# Substitutions in a nanobody against a MurNAc-LAA domain-containing protein

The target is a MurNAc-LAA domain-containing protein from the Terrabacteria group.

Target sequence: MFLNNRDIKGIVVDAGHGGSDPGAISNGIYEKDLNLKAANYMYKRLQELGIPSVITRDTDQTLSREERLDIMNNSFGNGRDVIILSNHINSGGGEGQSVTK

Starting nanobody, numbered sequentially along the chain: QVQLVESGGGLVQAGGSLRLSCAASGSISNAIILGWYRQAPGKQRELVAVILFGSITLYADSVEGRSTISSDNAKNTVYLQLSSLKPEDTAVYYCNAELLSAGGEPEIYEYWGQGTQVTVSS

Computed backbone of the complex, before any changes:
């Protein structure tokens, strides 16, 4: 049984930054690491809920813009029935999130 | 530690509506996931609705078109509006929040309320 399965093919979970791109850095905490933790948690939960999903990265790795866009656009296609969950968490405790429908 | 307290349940006639509230004792603005689940006697707890990364809402097929999940971060409250209620919606409804810690080593903490009973009579 899938949530909202009538109109959604799948969800791409995007962990922003990564590898040599740390994102924001504050108090010794890298944005890339917060983003990865949140994305891995979200991906695991979506899998448990039976929601078709992929993740752009599940480790601390560098993704080029082209690699990231390929995953986003080609995992489930690039129509309006694919949700992109991009999460960029500031290392100072703030949270920035973006969603493309 | 965050505590979640549900309210707004009760007895309602089939075809009626209810709004459930979940008050959090702390901030929910950093939620990875906010959700509502339900459990009928003798059944497993099942997902009803979820907010992902504070923006995307998803609904179980059984309530799609008859429910709305929302949050008010200023009030640290999550809502579930249920309409066109059916006897099959009878259950204890539980609030869930999964929150990312902002300090020290990042951690995600999972919180549950104690539930509010919804009973739909025919």
């Amino acid at each position: 049984m899938f949530l909202n399965n009538r109109d959604i093919k799948g969800i791409v979970v995007d962990a922003g930054h990564g590898g040599s791109d740390p994102g924001a850095i504050s108090n010794g905490i890298y944005e890339k690491d917060l983003n990865l933790k949140a994305a891995n948690y979200m991906y695991k939960r979506l899998q448990e809920l039976g929601i078709p999903s992929v993740i752009t990265r599940d480790t601390d790795q560098t993704l080029s813009r082209e690699e990231r866009l390929d995953i986003m656009n080609n995992s489930f296609g690039n129509g309006r029935d694919v949700i992109i969950l991009s999460n960029h968490i500031n290392s100072g405790g703030g949270e920035g999130q973006s969603v493309t429908k | 530690q965050v505590q979640l307290v549900e309210s707004g349940g009760g007895l309602v006639q089939a075809g009626g509506s209810l709004r459930l509230s979940c008050a959090a004792s702390g901030s929910i603005s950093n939620a990875i996931i906010l959700g509502w689940y339900r459990q009928a006697p003798g059944k497993q707890r099942e997902l009803v609705a979820v907010i992902l990364f504070g923006s995307i809402t998803l609904y179980a097929d059984s309530v799609e078109g008859r429910s709305t999940i929302s949050s008010d971060n200023a009030k640290n409250t999550v809502y579930l509006q249920l309409s066109s209620l059916k006897p099959e919606d009878t259950a204890v409804y539980y609030c869930n929040a999964e929150l990312l810690s902002a300090g020290g080593e990042p951690e995600i903490y999972e919180y549950w309320g104690q539930g509010t009973q919804v009973t739909v009579s025919s």

The structures and outcomes here are computed predictions, and no binding was measured.

## Round 1: Ile56Tyr, Leu58Phe, Ala102Asn

How do two aromatics in CDR2 and an asparagine in CDR3 compare with the starting design? Predicted affinity is about the same, so the start remains the incumbent, the best design so far. Tyr56 trades the target's Leu85 for Ile8, Phe58 spreads across the target's N-terminal segment, and Asn102 finds no lasting partner. The nanobody repositions, and its Ile33 leaves the target's Tyr41 and Met42, so gains and losses may cancel.

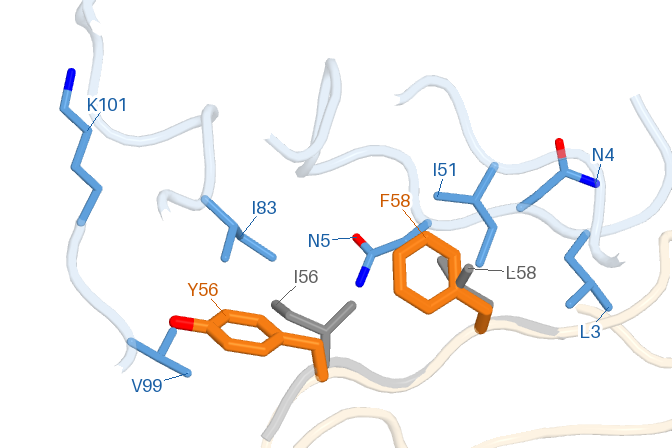
Leu58Phe and Ile56Tyr near target Leu3, Asn4, Asn5, Ile83 and Val99, with old side chains gray, new ones orange and target residues blue. Throughout, dashed lines are the polar contacts of just the one model drawn; the text goes by what most predictions agree on, which may be fewer bonds.

## Round 2: Leu52Phe, Ser55Arg, Pro106Tyr

What do larger side chains in CDR2 and CDR3 do? The variant comes out behind in the prediction. Leu52 lies against the target's Met42 and Leu85, whereas Phe52 moves to Arg45 and Leu46. Arg55, like the serine, only grazes the target. Tyr106 adds a backbone hydrogen bond with target Lys37, but the binder's Ile33 also leaves Met42, and this loss of nonpolar contact may outweigh it.

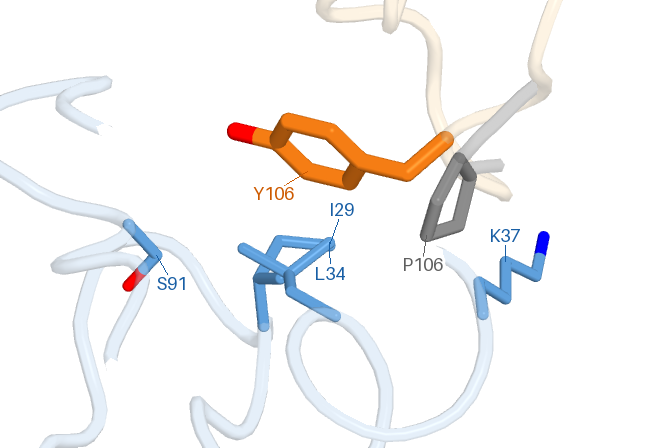
Pro106Tyr with target Ile29, Leu34, Lys37 and Ser91.

## Round 3: Ile32Asn, Ile108Phe

What if one isoleucine turns polar and another aromatic? The variant draws level with the incumbent in silico and is not kept. In CDR1, Asn32 touches the target's Met42 instead of Ala38. In CDR3, Phe108 takes up target Ala38 and keeps Tyr41, but drops Lys37. The binding position changes too, and neither substitution can be judged separately.

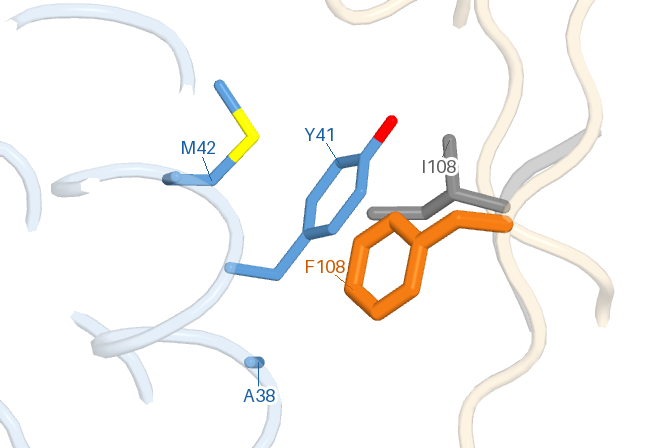
Ile108Phe with target Ala38, Tyr41 and Met42.

## Round 4: Ile32Val, Ile33Ser

How does CDR1 fare with smaller side chains? The pair is expected to reduce affinity. Ile33 covers the target's helical Tyr41, Met42 and Arg45, while serine merely brushes Arg45. Val32 moves from target Ala38 to Tyr41, and as the nanobody resettles, its Leu52 loses Met42 and Leu85. This patch probably needs more nonpolar bulk than the pair supplies.

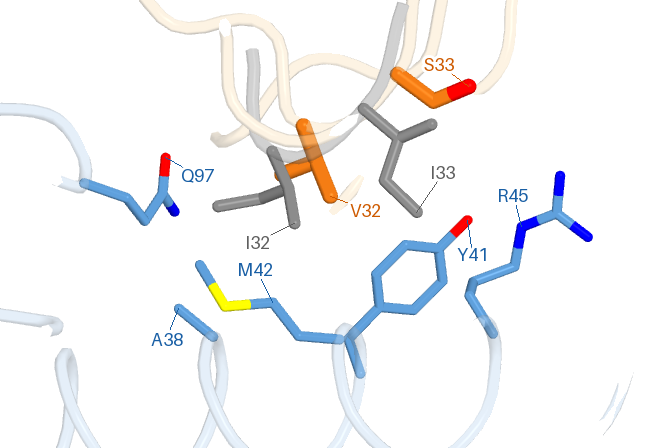
Ile32Val and Ile33Ser with target Ala38, Tyr41, Met42 and Arg45.

## Round 5: Tyr59Asn, Glu98Pro

What follows from an asparagine in CDR2 and a proline in CDR3? The variant outperforms the start in silico and becomes the incumbent. Tyr59 has little contact, whereas Asn59 makes a backbone hydrogen bond with target Asn5. Pro98 still rests on target Tyr41 but gives up the glutamate's hydrogen bond to it and the salt bridge with Arg45. The binder's Glu110 now hydrogen-bonds to Tyr41, and its Phe53 gains target Ser98 and Val99. Proline may help by stiffening CDR3, though either substitution could be responsible.

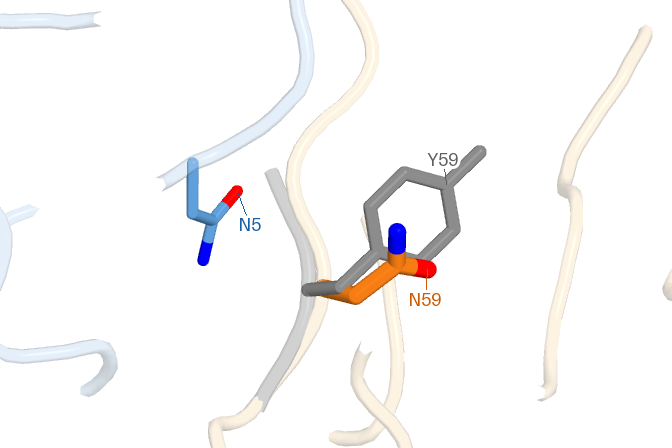
Tyr59Asn with target Asn5.

## Round 6: Glu110Met

What happens when this CDR3 acid becomes nonpolar? Predicted affinity is far lower, and no reliable binding arrangement emerges. Glu110 both leans on the target's Tyr41 and hydrogen-bonds to it. Methionine has a similar reach but no carboxylate, which suggests that the polar end is what matters.

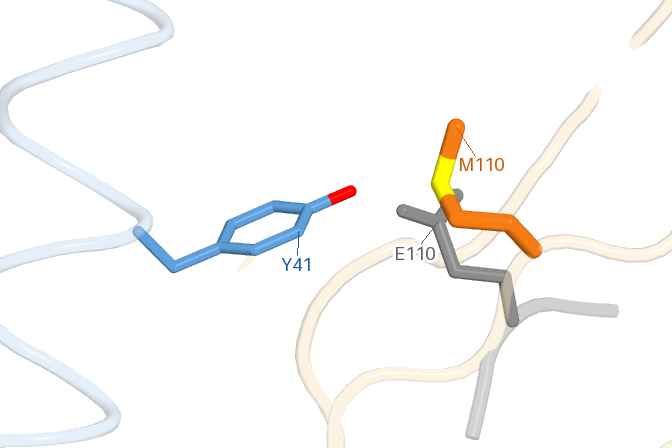
Glu110Met with target Tyr41.

## Round 7: Ile108Glu

And the reverse kind of change, two positions earlier? It is predicted to destabilize the complex severely, leaving the nanobody's placement uncertain. Ile108 sits against the target's Lys37 and Tyr41. A nearby lysine might seem to invite an acid, but the site probably offers mainly the lysine's hydrocarbon stem and the tyrosine ring, a costly place to bury a charge.

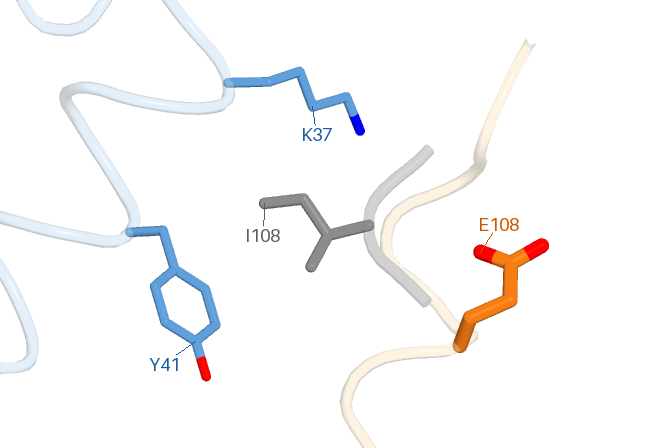
Ile108Glu with target Lys37 and Tyr41.

## Round 8: Pro98Asp, Ile108Leu

How does an acid at 98 perform alongside leucine at 108? The design underperforms the incumbent in silico. Asp98 forms a salt bridge with target Arg45 but loses the proline's contact with Tyr41. Leu108 keeps Tyr41 and drops target Lys37, and the binder's Glu110 comes away from Tyr41. The salt bridge apparently cannot pay for thinner coverage of this helix.

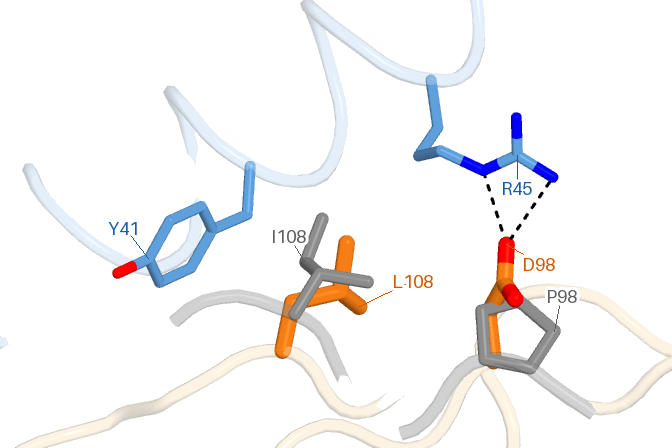
Ile108Leu and Pro98Asp with target Tyr41 and Arg45.

## Round 9: Ile56Glu, Pro106Glu, Ile108Leu

Where do two new acids and leucine at 108 leave the design? It comes out far behind in the prediction. The nanobody shifts, and Glu56 pairs with target Lys101 while abandoning Ile83. Glu106 touches target Ile29 in place of Leu34 and Lys37, and Leu108 again lacks Lys37. Lost hydrophobic contact in both loops plausibly outweighs the new charge pair.

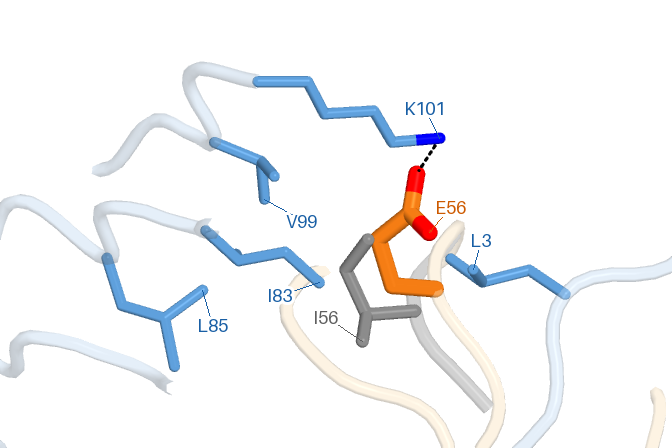
Ile56Glu with target Ile83, Leu85, Val99 and Lys101.

## Round 10: Ile32Trp, Asn59Leu, Ala102Glu

What comes of this substitution in each CDR? Predicted affinity is lower. Trp32 reaches widely, from the target's Tyr41 to Leu85 and Gln97, but the binder's Phe53 loses Met42, perhaps crowded out. Leu59 lacks the hydrogen bond with target Asn5, and both position 102 and the binder's Leu100 lose target Leu34. Even with new salt bridges elsewhere, broader contact does not bring a better prediction.

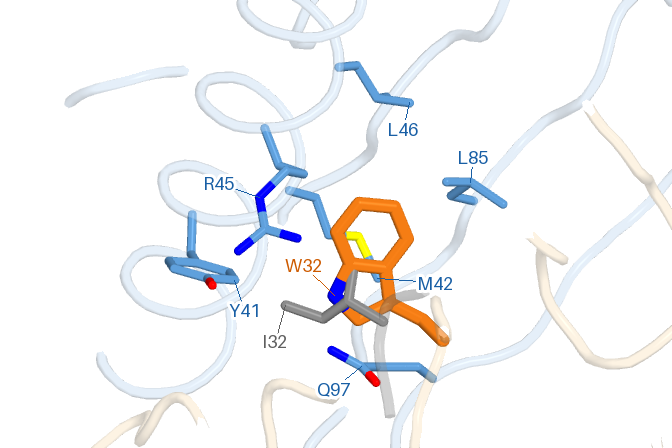
Ile32Trp with target Tyr41, Met42, Arg45, Leu46, Leu85 and Gln97.

## Round 11: Asn59Tyr, Glu110Gln

What if tyrosine returns to 59 while the acid at 110 becomes an amide? The pair is expected to reduce affinity sharply, and the complex cannot be modelled with confidence. The replaced residues make hydrogen bonds with the target's Asn5 and Tyr41, respectively. Glutamine keeps glutamate's shape without its charge, so together with round 6 this hints that 110 needs the charge, though Tyr59 may contribute.

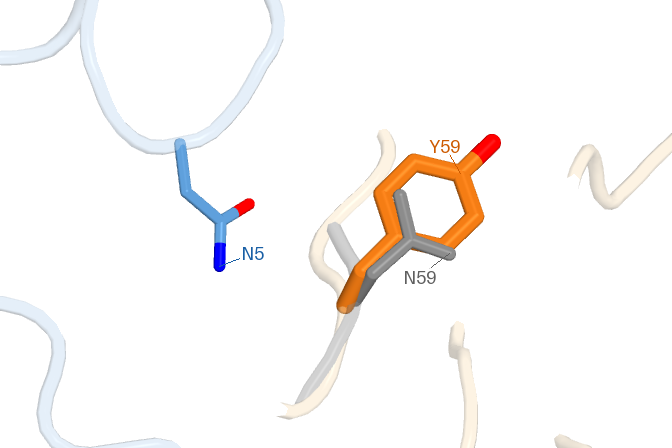
Asn59Tyr with target Asn5.

## Round 12: Ile33Leu

Does swapping a CDR1 isoleucine for its isomer matter? It is predicted to stabilize the complex, and the variant becomes the incumbent. Both side chains touch the target's Tyr41 and Arg45, so the contacts do not explain the gain. Leucine branches farther from the backbone and may simply fit the helix better.

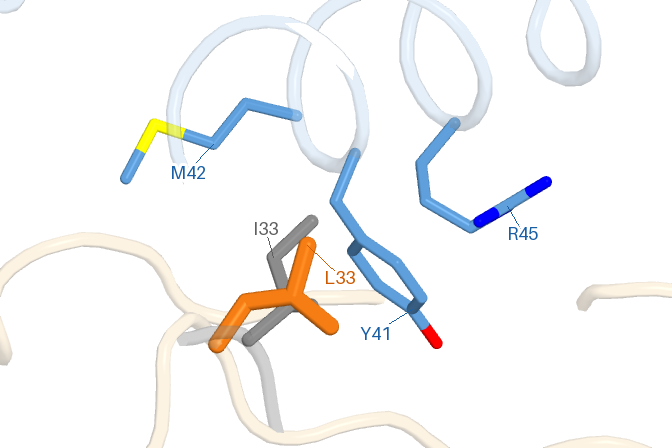
Ile33Leu with target Tyr41, Met42 and Arg45.

## Round 13: Ile56Glu, Ala102Gly

How do an acid in CDR2 and a glycine in CDR3 fare together? The variant underperforms badly in silico, with no dependable docking position. Glu56 puts a charge where isoleucine meets the target's Ile83 and Val99, and Gly102 removes a methyl group that touches target Leu34. The shared substitution with round 9 casts suspicion on Glu56, although neither round isolates it.

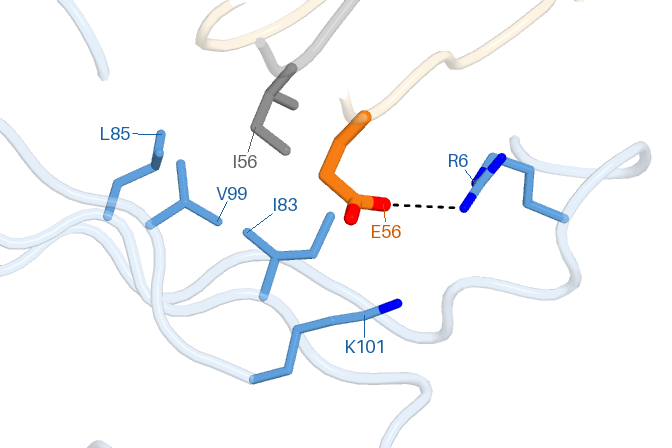
Ile56Glu with target Ile83, Leu85, Val99 and Lys101.

## Round 14: Ile32Leu, Ile56Val, Asn59Tyr

What do two conservative swaps and tyrosine at 59 produce? Predicted affinity is essentially unchanged, and the incumbent stays. Leu32 keeps the target's Ala38, Tyr41 and Met42, while Val56 keeps Ile83 and Val99. Tyr59 retains the backbone hydrogen bond with target Asn5, so that bond does not require asparagine. This makes Gln110 the likelier cause of the drop in round 11.

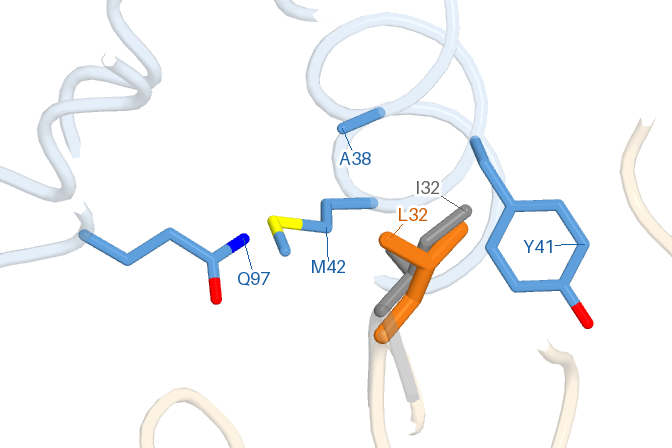
Ile32Leu with target Ala38, Tyr41, Met42 and Gln97.

## Round 15: Phe53Val, Asn59Ser, Glu110Met

What results from smaller CDR2 residues combined with methionine at 110? Predicted affinity is much lower, and no trustworthy complex is found. Phe53 spans the target's Met42 and strand residues Leu85, Ser86 and Gln97 through Val99, a surface valine is unlikely to cover. But Met110 alone causes a large drop in round 6, so this round says little about Val53 or Ser59.

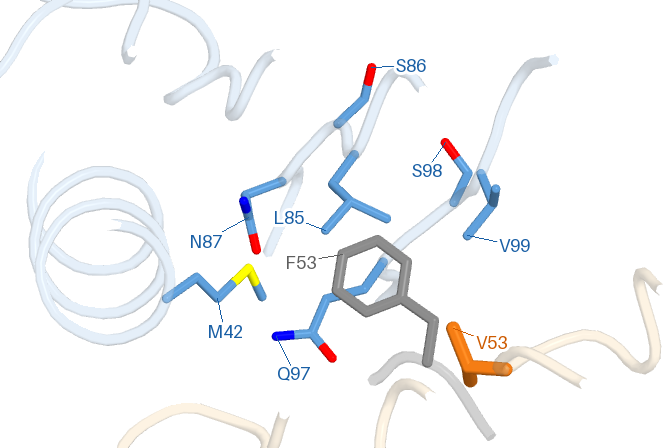
Phe53Val with target Met42, Leu85, Ser86 and Gln97 through Val99.

## Round 16: Phe53Leu, Leu100Tyr

What if CDR2 gives up a ring and CDR3 gains one? The design falls far behind in the prediction, and its binding mode is unresolved. Leu53 lacks the flat face that phenylalanine lays on the target's strands. Tyr100 brings bulk and a hydroxyl where leucine meets target Leu34, Lys37 and Ile89. Either mismatch could account for the result.

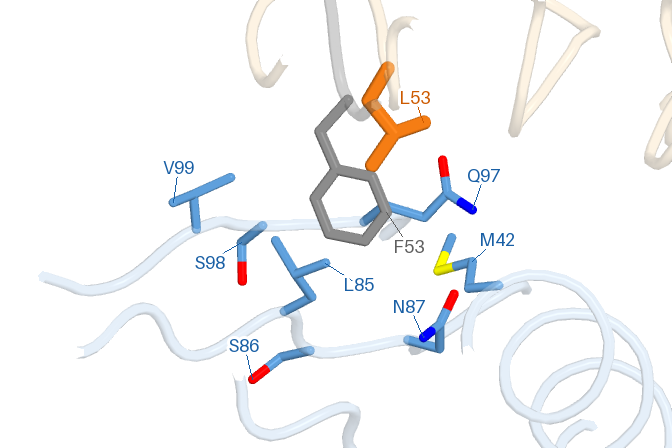
Phe53Leu with target Met42, Leu85, Asn87, Gln97 and Val99.

## Round 17: Thr57Ile, Leu58Val, Asn59Leu

How does an aliphatic run at the end of CDR2 behave? It is predicted to destabilize the complex greatly. Ile57 and Leu59 form backbone hydrogen bonds with the target's Asn4 and Phe2, while Val58 gives up Asn5 and Ile11 for Met1. The nanobody moves, its Leu33 leaving target Tyr41 and its framework Leu47 leaving Arg45. Gripping the target's N-terminus seems a poor exchange for contact with the helix.

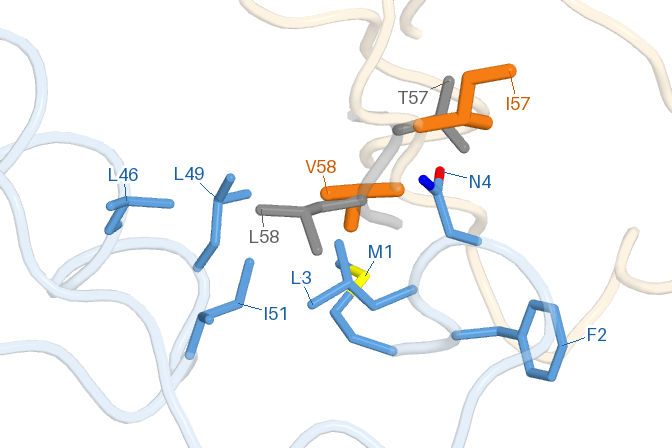
Leu58Val and Thr57Ile with target Met1, Phe2, Leu3, Asn4 and Ile51.

## Round 18: Ile56Val, Gly104Ala, Ile108Phe

What do valine in CDR2 and two larger CDR3 residues yield? The combination is expected to enhance affinity and becomes the incumbent. Val56 preserves contact with the target's Ile83 and Val99, and Ala104 makes a backbone hydrogen bond with Asn27. Phe108 keeps target Lys37 and Tyr41 while adding Leu34, Ala38 and Ile89. The binder's framework Tyr37 also gains hydrogen bonds to target Arg45 and Glu48. The ring's wider coverage is a plausible contributor, but it is not isolated, and the round 3 variant carrying it only ties.

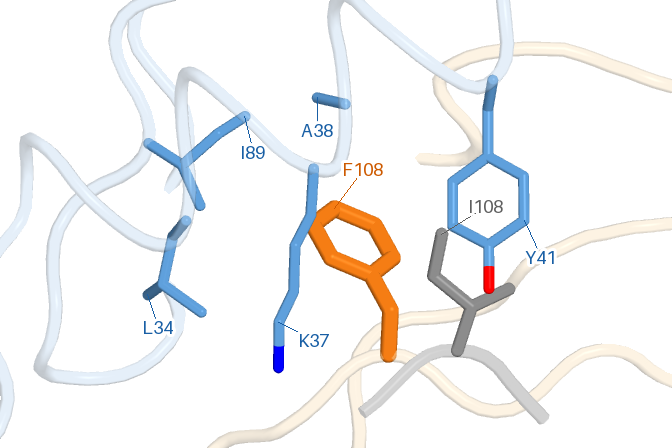
Ile108Phe with target Leu34, Lys37, Ala38, Tyr41 and Ile89.

## Round 19: Leu100Ala

What does trimming this CDR3 leucine do? The variant comes out far behind in the prediction, with no convincing bound structure. Leu100 rests against the target's Leu34, which alanine is probably too short to reach. Leucine may also support the shape of the loop.

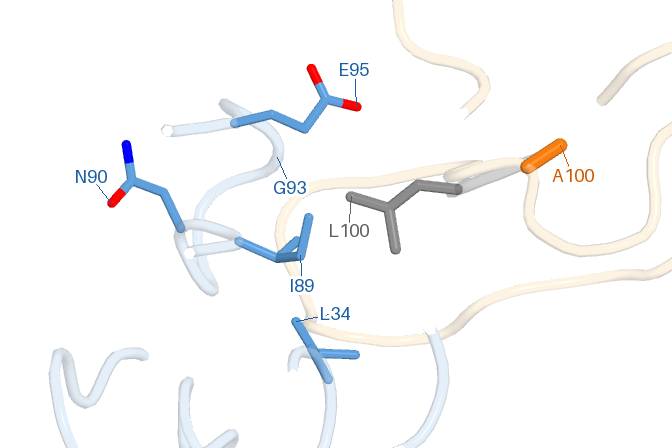
Leu100Ala with target Leu34, Ile89, Asn90, Gly93 and Glu95.

## The final design and what the target wants

The best design overall is that of round 18, carrying Ile33Leu, Ile56Val, Tyr59Asn, Glu98Pro, Gly104Ala and Ile108Phe. It far outperforms the start in silico, and its interface is predicted with confidence.

Final sequence: QVQLVESGGGLVQAGGSLRLSCAASGSISNAILLGWYRQAPGKQRELVAVILFGSVTLNADSVEGRSTISSDNAKNTVYLQLSSLKPEDTAVYYCNAPLLSAGAEPEFYEYWGQGTQVTVSS

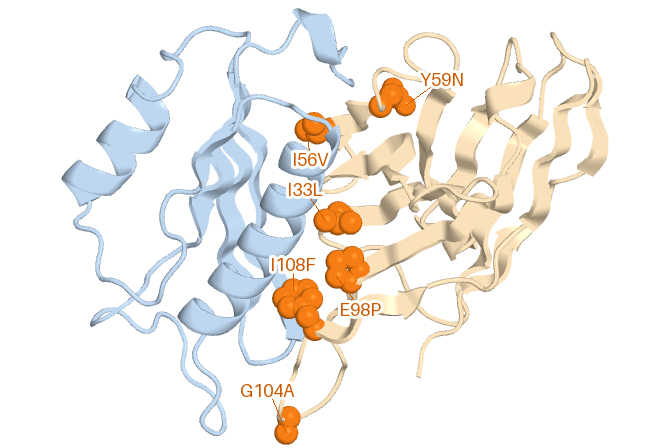
The final complex, target pale blue and binder pale orange, with side chains that differ from the start as orange spheres.

The predictions favor nonpolar coverage of the target's helix from Leu34 to Arg45, with Tyr41 at its center. On the binder, that means leucine at 33 and 100, isoleucine or leucine at 32, proline at 98 and a hydrophobe at 108, phenylalanine in the best design. For the target's Met42 and neighboring strands, they favor binder Leu52, Phe53 and an uncharged residue such as valine at 56, though no round isolates these positions.

Among polar residues, the predictions favor keeping the binder's Glu110, which hydrogen-bonds to target Tyr41 in earlier incumbents and pairs with Arg45 in the final one. They disfavor removing that charge, shortening Leu100, and placing an acid at 108 or, less certainly, at 56. New salt bridges and N-terminal contacts are not predicted to pay off when they cost hydrophobic contact with the helix.